Tuning a helical minibinder against RaiA

The starting design is an 86-residue helical minibinder with no settled place on its target, the bacterial ribosome-associated translation inhibitor RaiA. All structures and binding effects described here come from computation, not measurement.

Target sequence: MTIPVQITFRHMESSPALETRVRELADHLGVFSDRILGCRVVVDSPHRHHHQGKVFNVKVQLALPGEDVVVDMERPDRDGHEDVYVVLRDAFDAAKRQLQQRMAAIRGDEKRREKLS

Starting binder: MTDREMIKEQIKTAKKILREMPFAEEEKLEQMKARYINYLSKQAKKLKSEKVRERLEEHIRELKGADKRRMAELLQEYIEFLEKQL

Co-folded model of the target and the binder:
């Protein structure tokens, strides 16, 4: 089952390759967890004032029942294309870890409720 | 979770969907609806109140095949019902 994905590019042009990668990563999360209602991704390449290259920021927001999972990941761009894909992967890995922690907490609460019932 | 806690979670969830759906194109809307229905189905199995469970199951049936405008109306009605249960 796929999840609805909204992708926004800021301070950069849209990239079909990046869109494809984002959808692949989001779909993998959607297979992992059926609690995800939607996914918003912002890919940002803000202008920087120092001598190093660009910095990419990736924000992933997973809409869940109750509280959302929000990840905001940033890395320096040393080779542009490679670093943004690394930031994307890292952001989705972090989102998955937070989601796993949320699911473990929910299962603990469910076990406690069953005992009290 | 208690029924009260589940109802509060459902209100937050339904309001989130209602807020997000106007901006979704048809494909994304159907994906969102399918996942929301799946969530509701799991909630129905856990609810102890027959009254709330029956209304939830009715909500699921009405959502199937609903277009964007109808879905918004259904969500508003369901939220109102749930709030009265608190």
């Amino acid at each position: 089952m796929t999840i609805p994905v909204q992708i926004t590019f800021r301070h950069m042009e849209s990239s079909p390759a990046l869109e494809t990668r984002v959808r692949e990563l989001a779909d993998h999360l959607g297979v992992f967890s059926d609690r995800i209602l939607g996914c918003r991704v912002v890919v940002d390449s803000p202008h920087r004032h120092h001598h190093q290259g660009k910095v990419f920021n990736v924000k992933v927001q997973l809409a869940l029942p109750g509280e959302d999972v929000v990840v905001d990941m940033e890395r320096p761009d040393r080779d542009g294309h490679e670093d943004v894909y690394v930031v994307l992967r890292d952001a989705f890995d972090a989102a998955k870890r937070q989601l796993q922690q949320r699911m473990a907490a929910i299962r603990g609460d469910e076990k406690r409720r069953e005992k009290l019932s | 979770m208690t029924d009260r806690e589940m109802i509060k979670e459902q209100i937050k969830t339904a309001k989130k969907i209602l807020r997000e759906m106007p901006f979704a194109e048809e494909e994304k809307l159907e994906q969102m609806k399918a996942r929301y229905i799946n969530y509701l189905s799991k909630q129905a199995k856990k609810l102890k109140s027959e009254k709330v469970r029956e209304r939830l199951e009715e909500h699921i049936r009405e959502l199937k095949g609903a277009d964007k405008r109808r879905m918004a109306e259904l969500l508003q009605e369901y939220i109102e019902f749930l709030e009265k249960q608190l």

Each step makes one or more swaps in the binder and compares the result with the working design, meaning the best one so far.

We begin with methionine 1 to proline, in a loop, and glutamine 31 to lysine, in helix 2. Neither old residue has a known partner on the target. Carrying both swaps, the binder is predicted to bind worse than the working design. Its placement stays uncertain, and neither swap can be singled out.

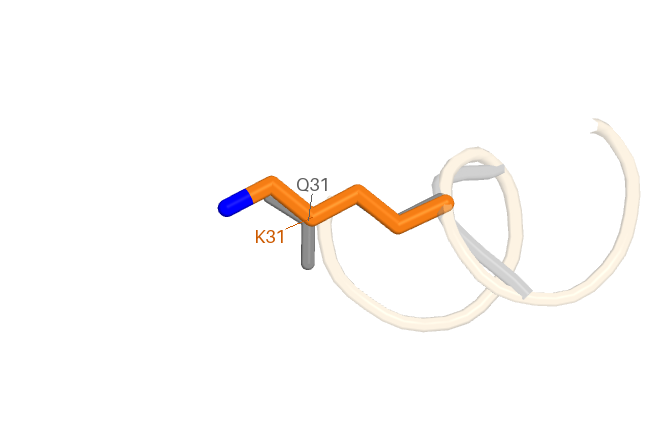
Glutamine 31 to lysine, with the old binder laid onto the new pose and no target residue near enough to draw; close-ups show old side chains gray, new ones orange and target residues blue. Dashes in these pictures mark polar contacts in a single prediction; the discussion ignores those that don't recur across predictions.

Next comes glutamate 9 to valine in helix 1, again with no dependable contacts beforehand. If this swap is made, binding is likely to be poorer. Valine removes a charge and suits helices less well, but without a reliable pose the cause is open.

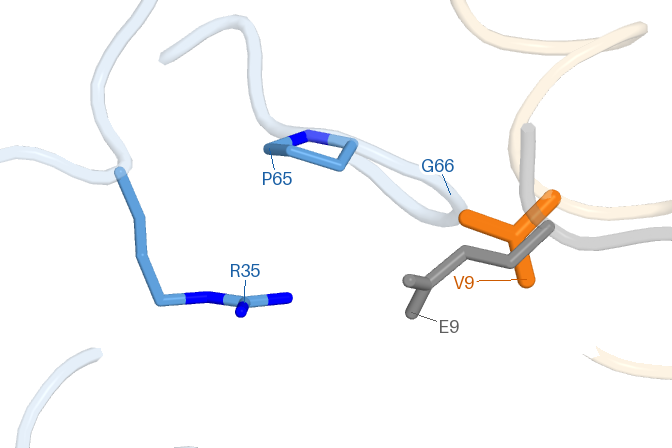
Glutamate 9 to valine, with target Arg35, Pro65 and Gly66.

Lysine 48 to serine shortens a loop residue with no established partner. The predicted hold on the target is neither tighter nor looser. The binder remains unplaced, and the working design keeps its lysine.

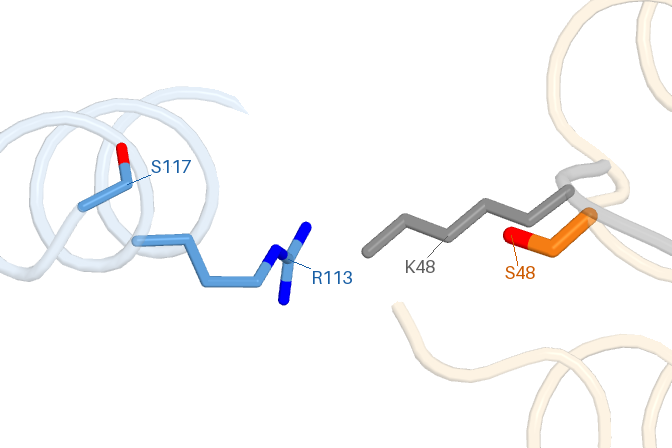
Lysine 48 to serine, with target Arg113 and Ser117.

Alanine 34 to glycine removes a methyl group from helix 2, where contacts are still undefined. Predicted affinity is compromised. No clear pose emerges, though glycine's flexibility could loosen the helix.

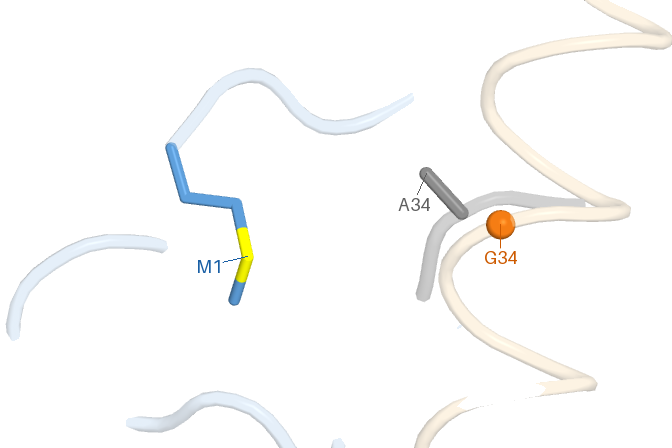
Alanine 34 to glycine, with target Met1.

Further along helix 2, lysine 42 to alanine trims a charged side chain whose partners are unknown. This variant is modelled as a weaker binder than the working design. The charge may be useful, but there is no trustworthy interface to check.

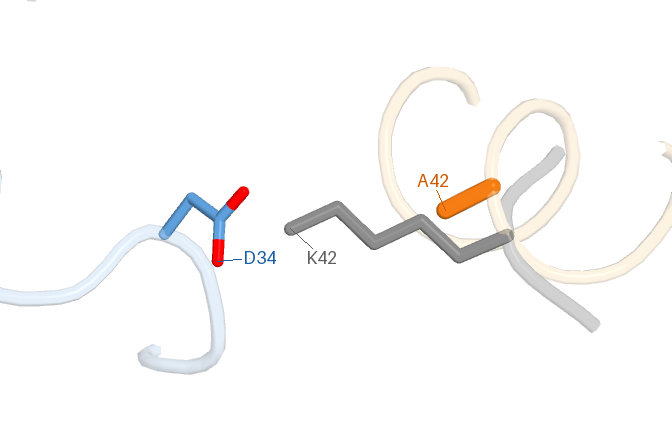
Lysine 42 to alanine, with target Asp34.

Tyrosine 36 to glutamate replaces an aromatic ring in helix 2, also without assigned contacts. Given this swap, the variant is expected to fall short of the working design. The complex stays unresolved, and lost packing within the binder is only a guess.

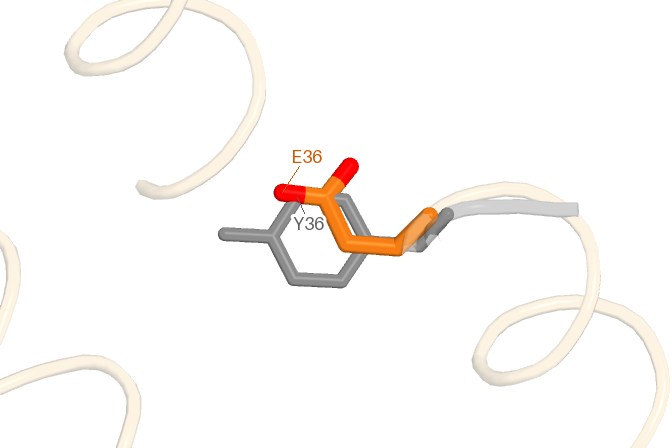
Tyrosine 36 to glutamate, with the old binder laid onto the new pose and no target residue near enough to draw.

Isoleucine 17 to valine takes one carbon from a helix 1 residue with no known target contact. Carrying valine, the binder is predicted to bind worse. It still finds no definite position, so contacts cannot explain the loss.

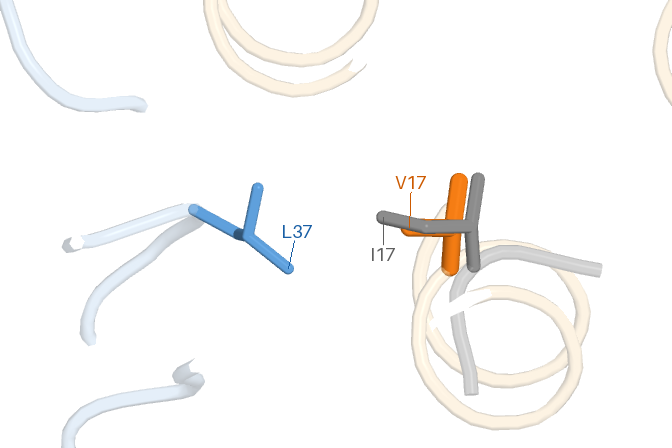
Isoleucine 17 to valine, with target Leu37.

Lysine 12 to isoleucine makes a charged, as yet unpartnered position in helix 1 hydrophobic. With this swap, binding is likely to be far better, and the variant becomes the working design. The binder now takes a well-defined pose, with Ile12 resting against target Gly66. Glycine has no side chain, so its exposed backbone plausibly suits a compact nonpolar neighbor better than a flexible, charged one.

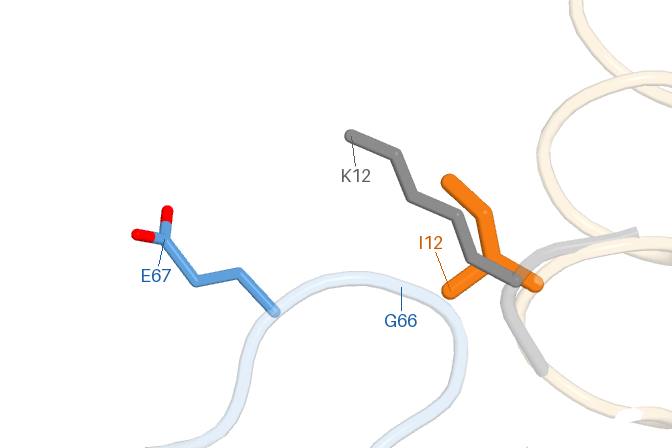
Lysine 12 to isoleucine, with target Gly66 and Glu67.

The following step is arginine 35 to methionine in helix 2. The binder's Arg35 hydrogen-bonds to the backbone of target Met1, Gly30, Ser33 and Ile36, and lies against Met1, Ile3, Gly30 and Leu37. The predicted hold becomes looser. Methionine touches target Met1, Ile3, Asp34 and Leu37 but makes none of those hydrogen bonds. Elsewhere, binder Ala34 reaches target Met1, while binder Gln31 leaves target Ile3. Nonpolar packing alone seems insufficient among these backbone groups, which probably prefer a positive, polar tip.

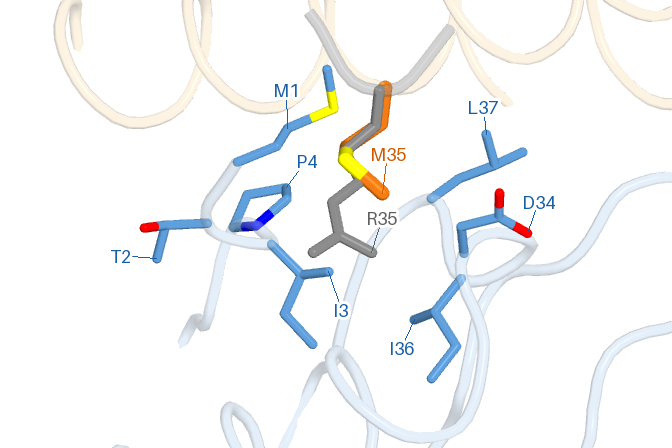
Arginine 35 to methionine, with target residues including Met1, Ile3, Asp34, Ile36 and Leu37.

Threonine 13 to isoleucine, in helix 1, comes with lysine 28 to arginine, in helix 2. Thr13 sits against target Pro65 and hydrogen-bonds to the Gly66 backbone, while Lys28 lies along target Pro4 and bonds to the Val5 backbone. Predicted affinity is severely compromised, and the defined pose disappears. Isoleucine lacks threonine's hydroxyl, and arginine has a bulkier tip than lysine, so either could disturb a backbone bond.

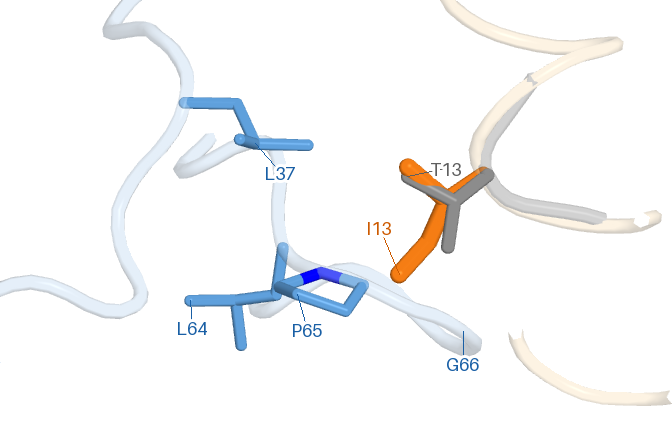
Threonine 13 to isoleucine, with the variant laid onto the earlier design's pose, beside target Leu37, Leu64, Pro65 and Gly66.

Glutamate 20 to arginine, in helix 1, is paired with glutamate 80 to alanine, in helix 4. Neither glutamate touches the target consistently. The variant is modelled as a stronger binder, and both swaps join Ile12 in the working design. Arg20 forms a salt bridge with target Asp68, despite coming near the like-charged target Arg40, while Ala80 makes no lasting contact. The bridge is an appealing explanation, but the swaps are not tested separately, and shedding negative charge may also help.

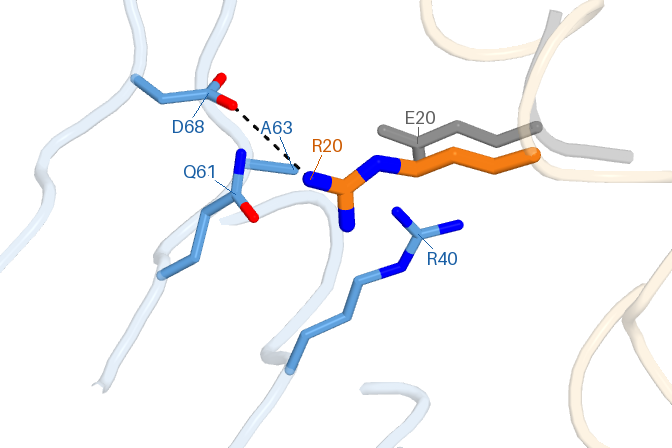
Glutamate 20 to arginine, with target Arg40, Gln61, Ala63 and Asp68.

Lysine 16 to glycine removes a helix 1 side chain that hydrogen-bonds to the backbone of target Leu64 and Gly66, and both lies against Asp68 and forms a salt bridge with it. Given this swap, the variant is expected to fall far short of the working design. The binder can no longer be placed reliably. Lysine's amine probably anchors this target loop, and glycine may weaken the helix as well as removing that anchor.

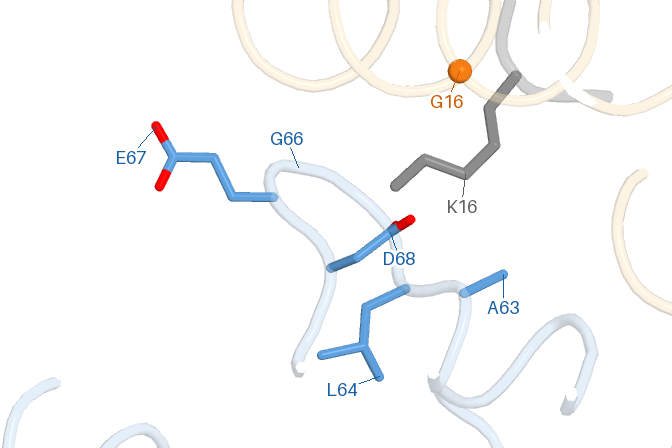
Lysine 16 to glycine, with target Ala63, Leu64, Gly66, Glu67 and Asp68.

Alanine 24 to methionine lengthens a loop residue that has no regular contact with the target. Carrying methionine, the binder is predicted to bind better, and the swap is kept. Met24 reaches target Pro4, whose nonpolar ring likely welcomes the longer hydrophobic chain. Helix 2 contacts adjust too: binder Met32 meets target Leu37, and binder Arg35 settles against target Ile36. Binder Gln31 trades its hydrogen bond to target Thr2 for packing and loses touch with Ile3.

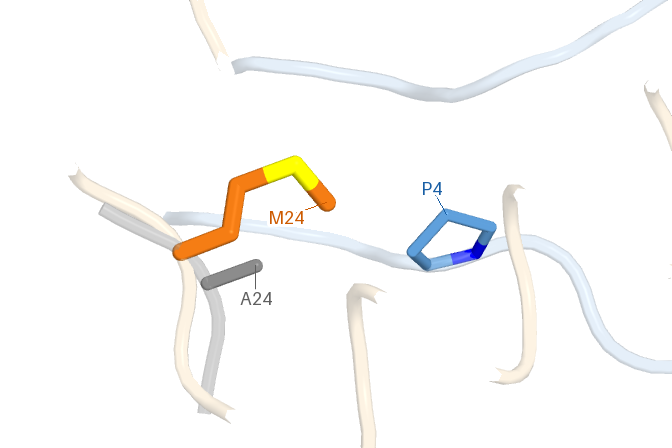
Alanine 24 to methionine, with target Pro4.

Arginine 35 to lysine revisits helix 2, where the arginine now bonds to the backbone of target Met1, Ser33 and Ile36 and touches Met1, Ile3, Ile36 and Leu37. If this swap is made, binding is likely to be comparable, so arginine stays. Lysine retains only the packing against target Met1 and Leu37. Both lysine and methionine lose the hydrogen bonds, yet only methionine is predicted to cost affinity. Positive charge may therefore matter more than those particular bonds, although the two swaps are made in different working designs.

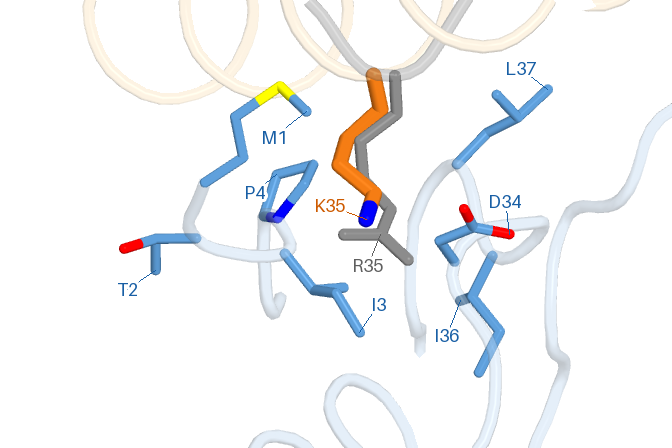
Arginine 35 to lysine, with target residues including Met1, Ile3, Asp34, Ile36 and Leu37.

Threonine 13 to phenylalanine is combined with tyrosine 36 to methionine. Thr13 holds target Pro65 and the Gly66 backbone, whereas Tyr36 only grazes target Leu37. The predicted hold is much looser. Phe13 lies against target Leu37 and Pro65 without the hydrogen bond, and Met36 still just brushes Leu37. Binder Ile17 and Arg35 gain contact with target Leu37 and Gly30, respectively, but binder Ile12, Lys16 and Gln31 lose their packing on target Gly66, Asp68 and Thr2. The large ring may push helix 1 out of its seat, though the loss of tyrosine could also contribute.

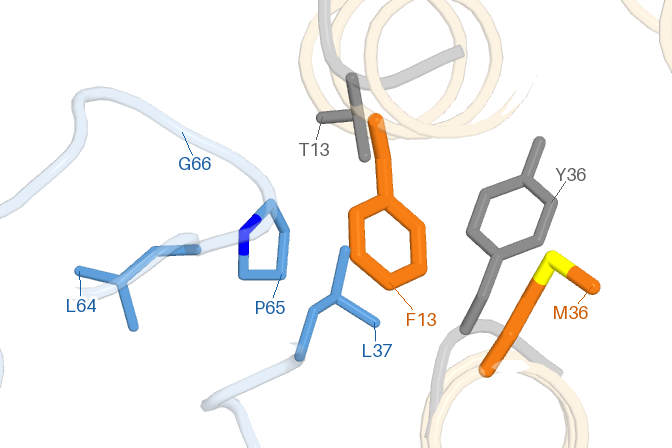
Threonine 13 to phenylalanine and tyrosine 36 to methionine, with target Leu37, Leu64, Pro65 and Gly66.

Glutamate 9 to leucine comes with glutamine 31 to glutamate. Glu9 forms a salt bridge with the target's Arg35 and touches Pro65, while Gln31 rests on target Thr2 and Pro4. Predicted affinity is compromised. Leu9 keeps the Pro65 contact but loses the bridge, and Glu31 sits against target Ile3 and Pro4. The missing bridge would fit the earlier result with valine, but a new charge beside nonpolar residues could be costly too.

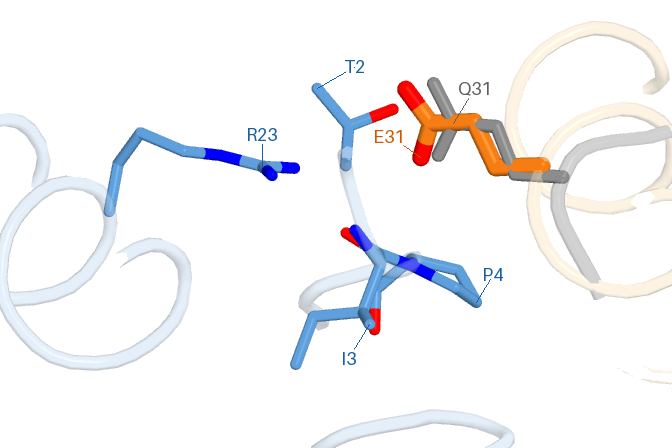
Glutamine 31 to glutamate, with target Thr2, Ile3, Pro4 and Arg23.

Methionine 1 to valine alters the binder's first residue, which has no persistent target contact. The variant is modelled as an equivalent binder and is not adopted. Val1 only skims target Glu110, which suggests a peripheral position.

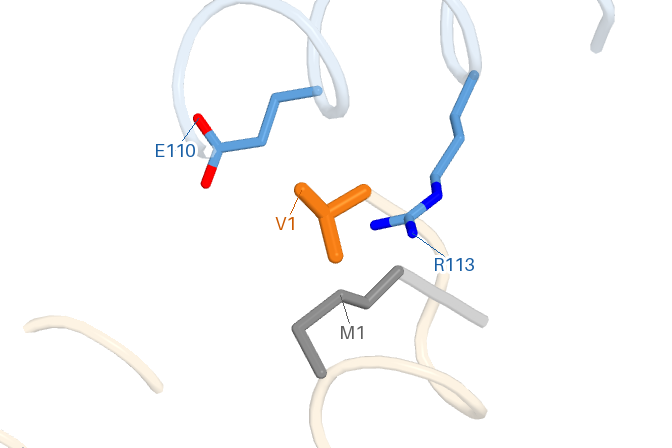
Methionine 1 to valine, with target Glu110 and Arg113.

The best design overall carries lysine 12 to isoleucine, glutamate 20 to arginine, alanine 24 to methionine and glutamate 80 to alanine. It has a well-defined modelled interface and is predicted to bind far better than the start.

Final binder: MTDREMIKEQIITAKKILRRMPFMEEEKLEQMKARYINYLSKQAKKLKSEKVRERLEEHIRELKGADKRRMAELLQEYIAFLEKQL

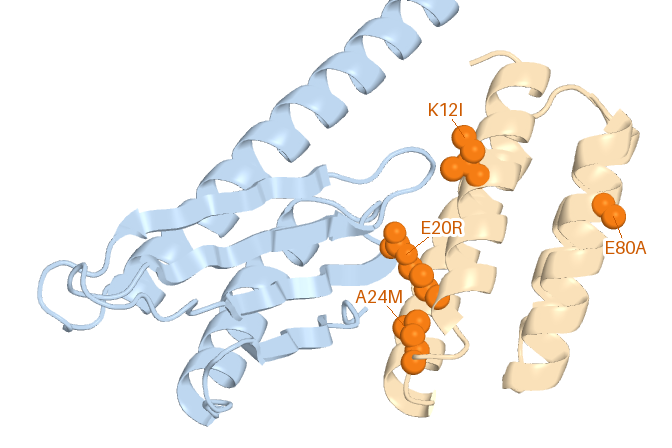
The final complex, with the target pale blue, the binder pale orange and side chains that differ from the start as orange spheres.

The predictions favor a binder whose helix 1 fits closely against the target loop from Leu64 to Asp68. That means a hydrophobic residue at binder position 12 against Gly66, and lysine at 16 for the loop backbone and Asp68. Arginine at 20 adds a bridge to Asp68, and glutamate at 9 pairs with target Arg35. A small hydrogen-bonding residue at 13 also appears preferred, although positions 13 and 20 are only changed alongside others.

On the neighboring surface, the predictions favor a long nonpolar side chain at binder position 24 against target Pro4, and a long positive one at 35 near target Met1 and Leu37. Binder Lys28 bonds to the target's Val5 backbone, while Gln31, Met32 and Tyr39 pack against target Pro4, Leu37 and Pro65, respectively. Binder Asn38 and Lys42 engage target Asp34, and binder Lys46 pairs with target Glu110. Of these supporting residues, only Lys42 is swapped alone, at a predicted cost.

The predictions argue against glycine at binder positions 16 and 34, nonpolar replacements at 9, 35 and 42, and, less certainly, larger hydrophobic residues at 13. They also favor leaving binder Ile17 and Tyr36 in place, for reasons the contacts do not reveal.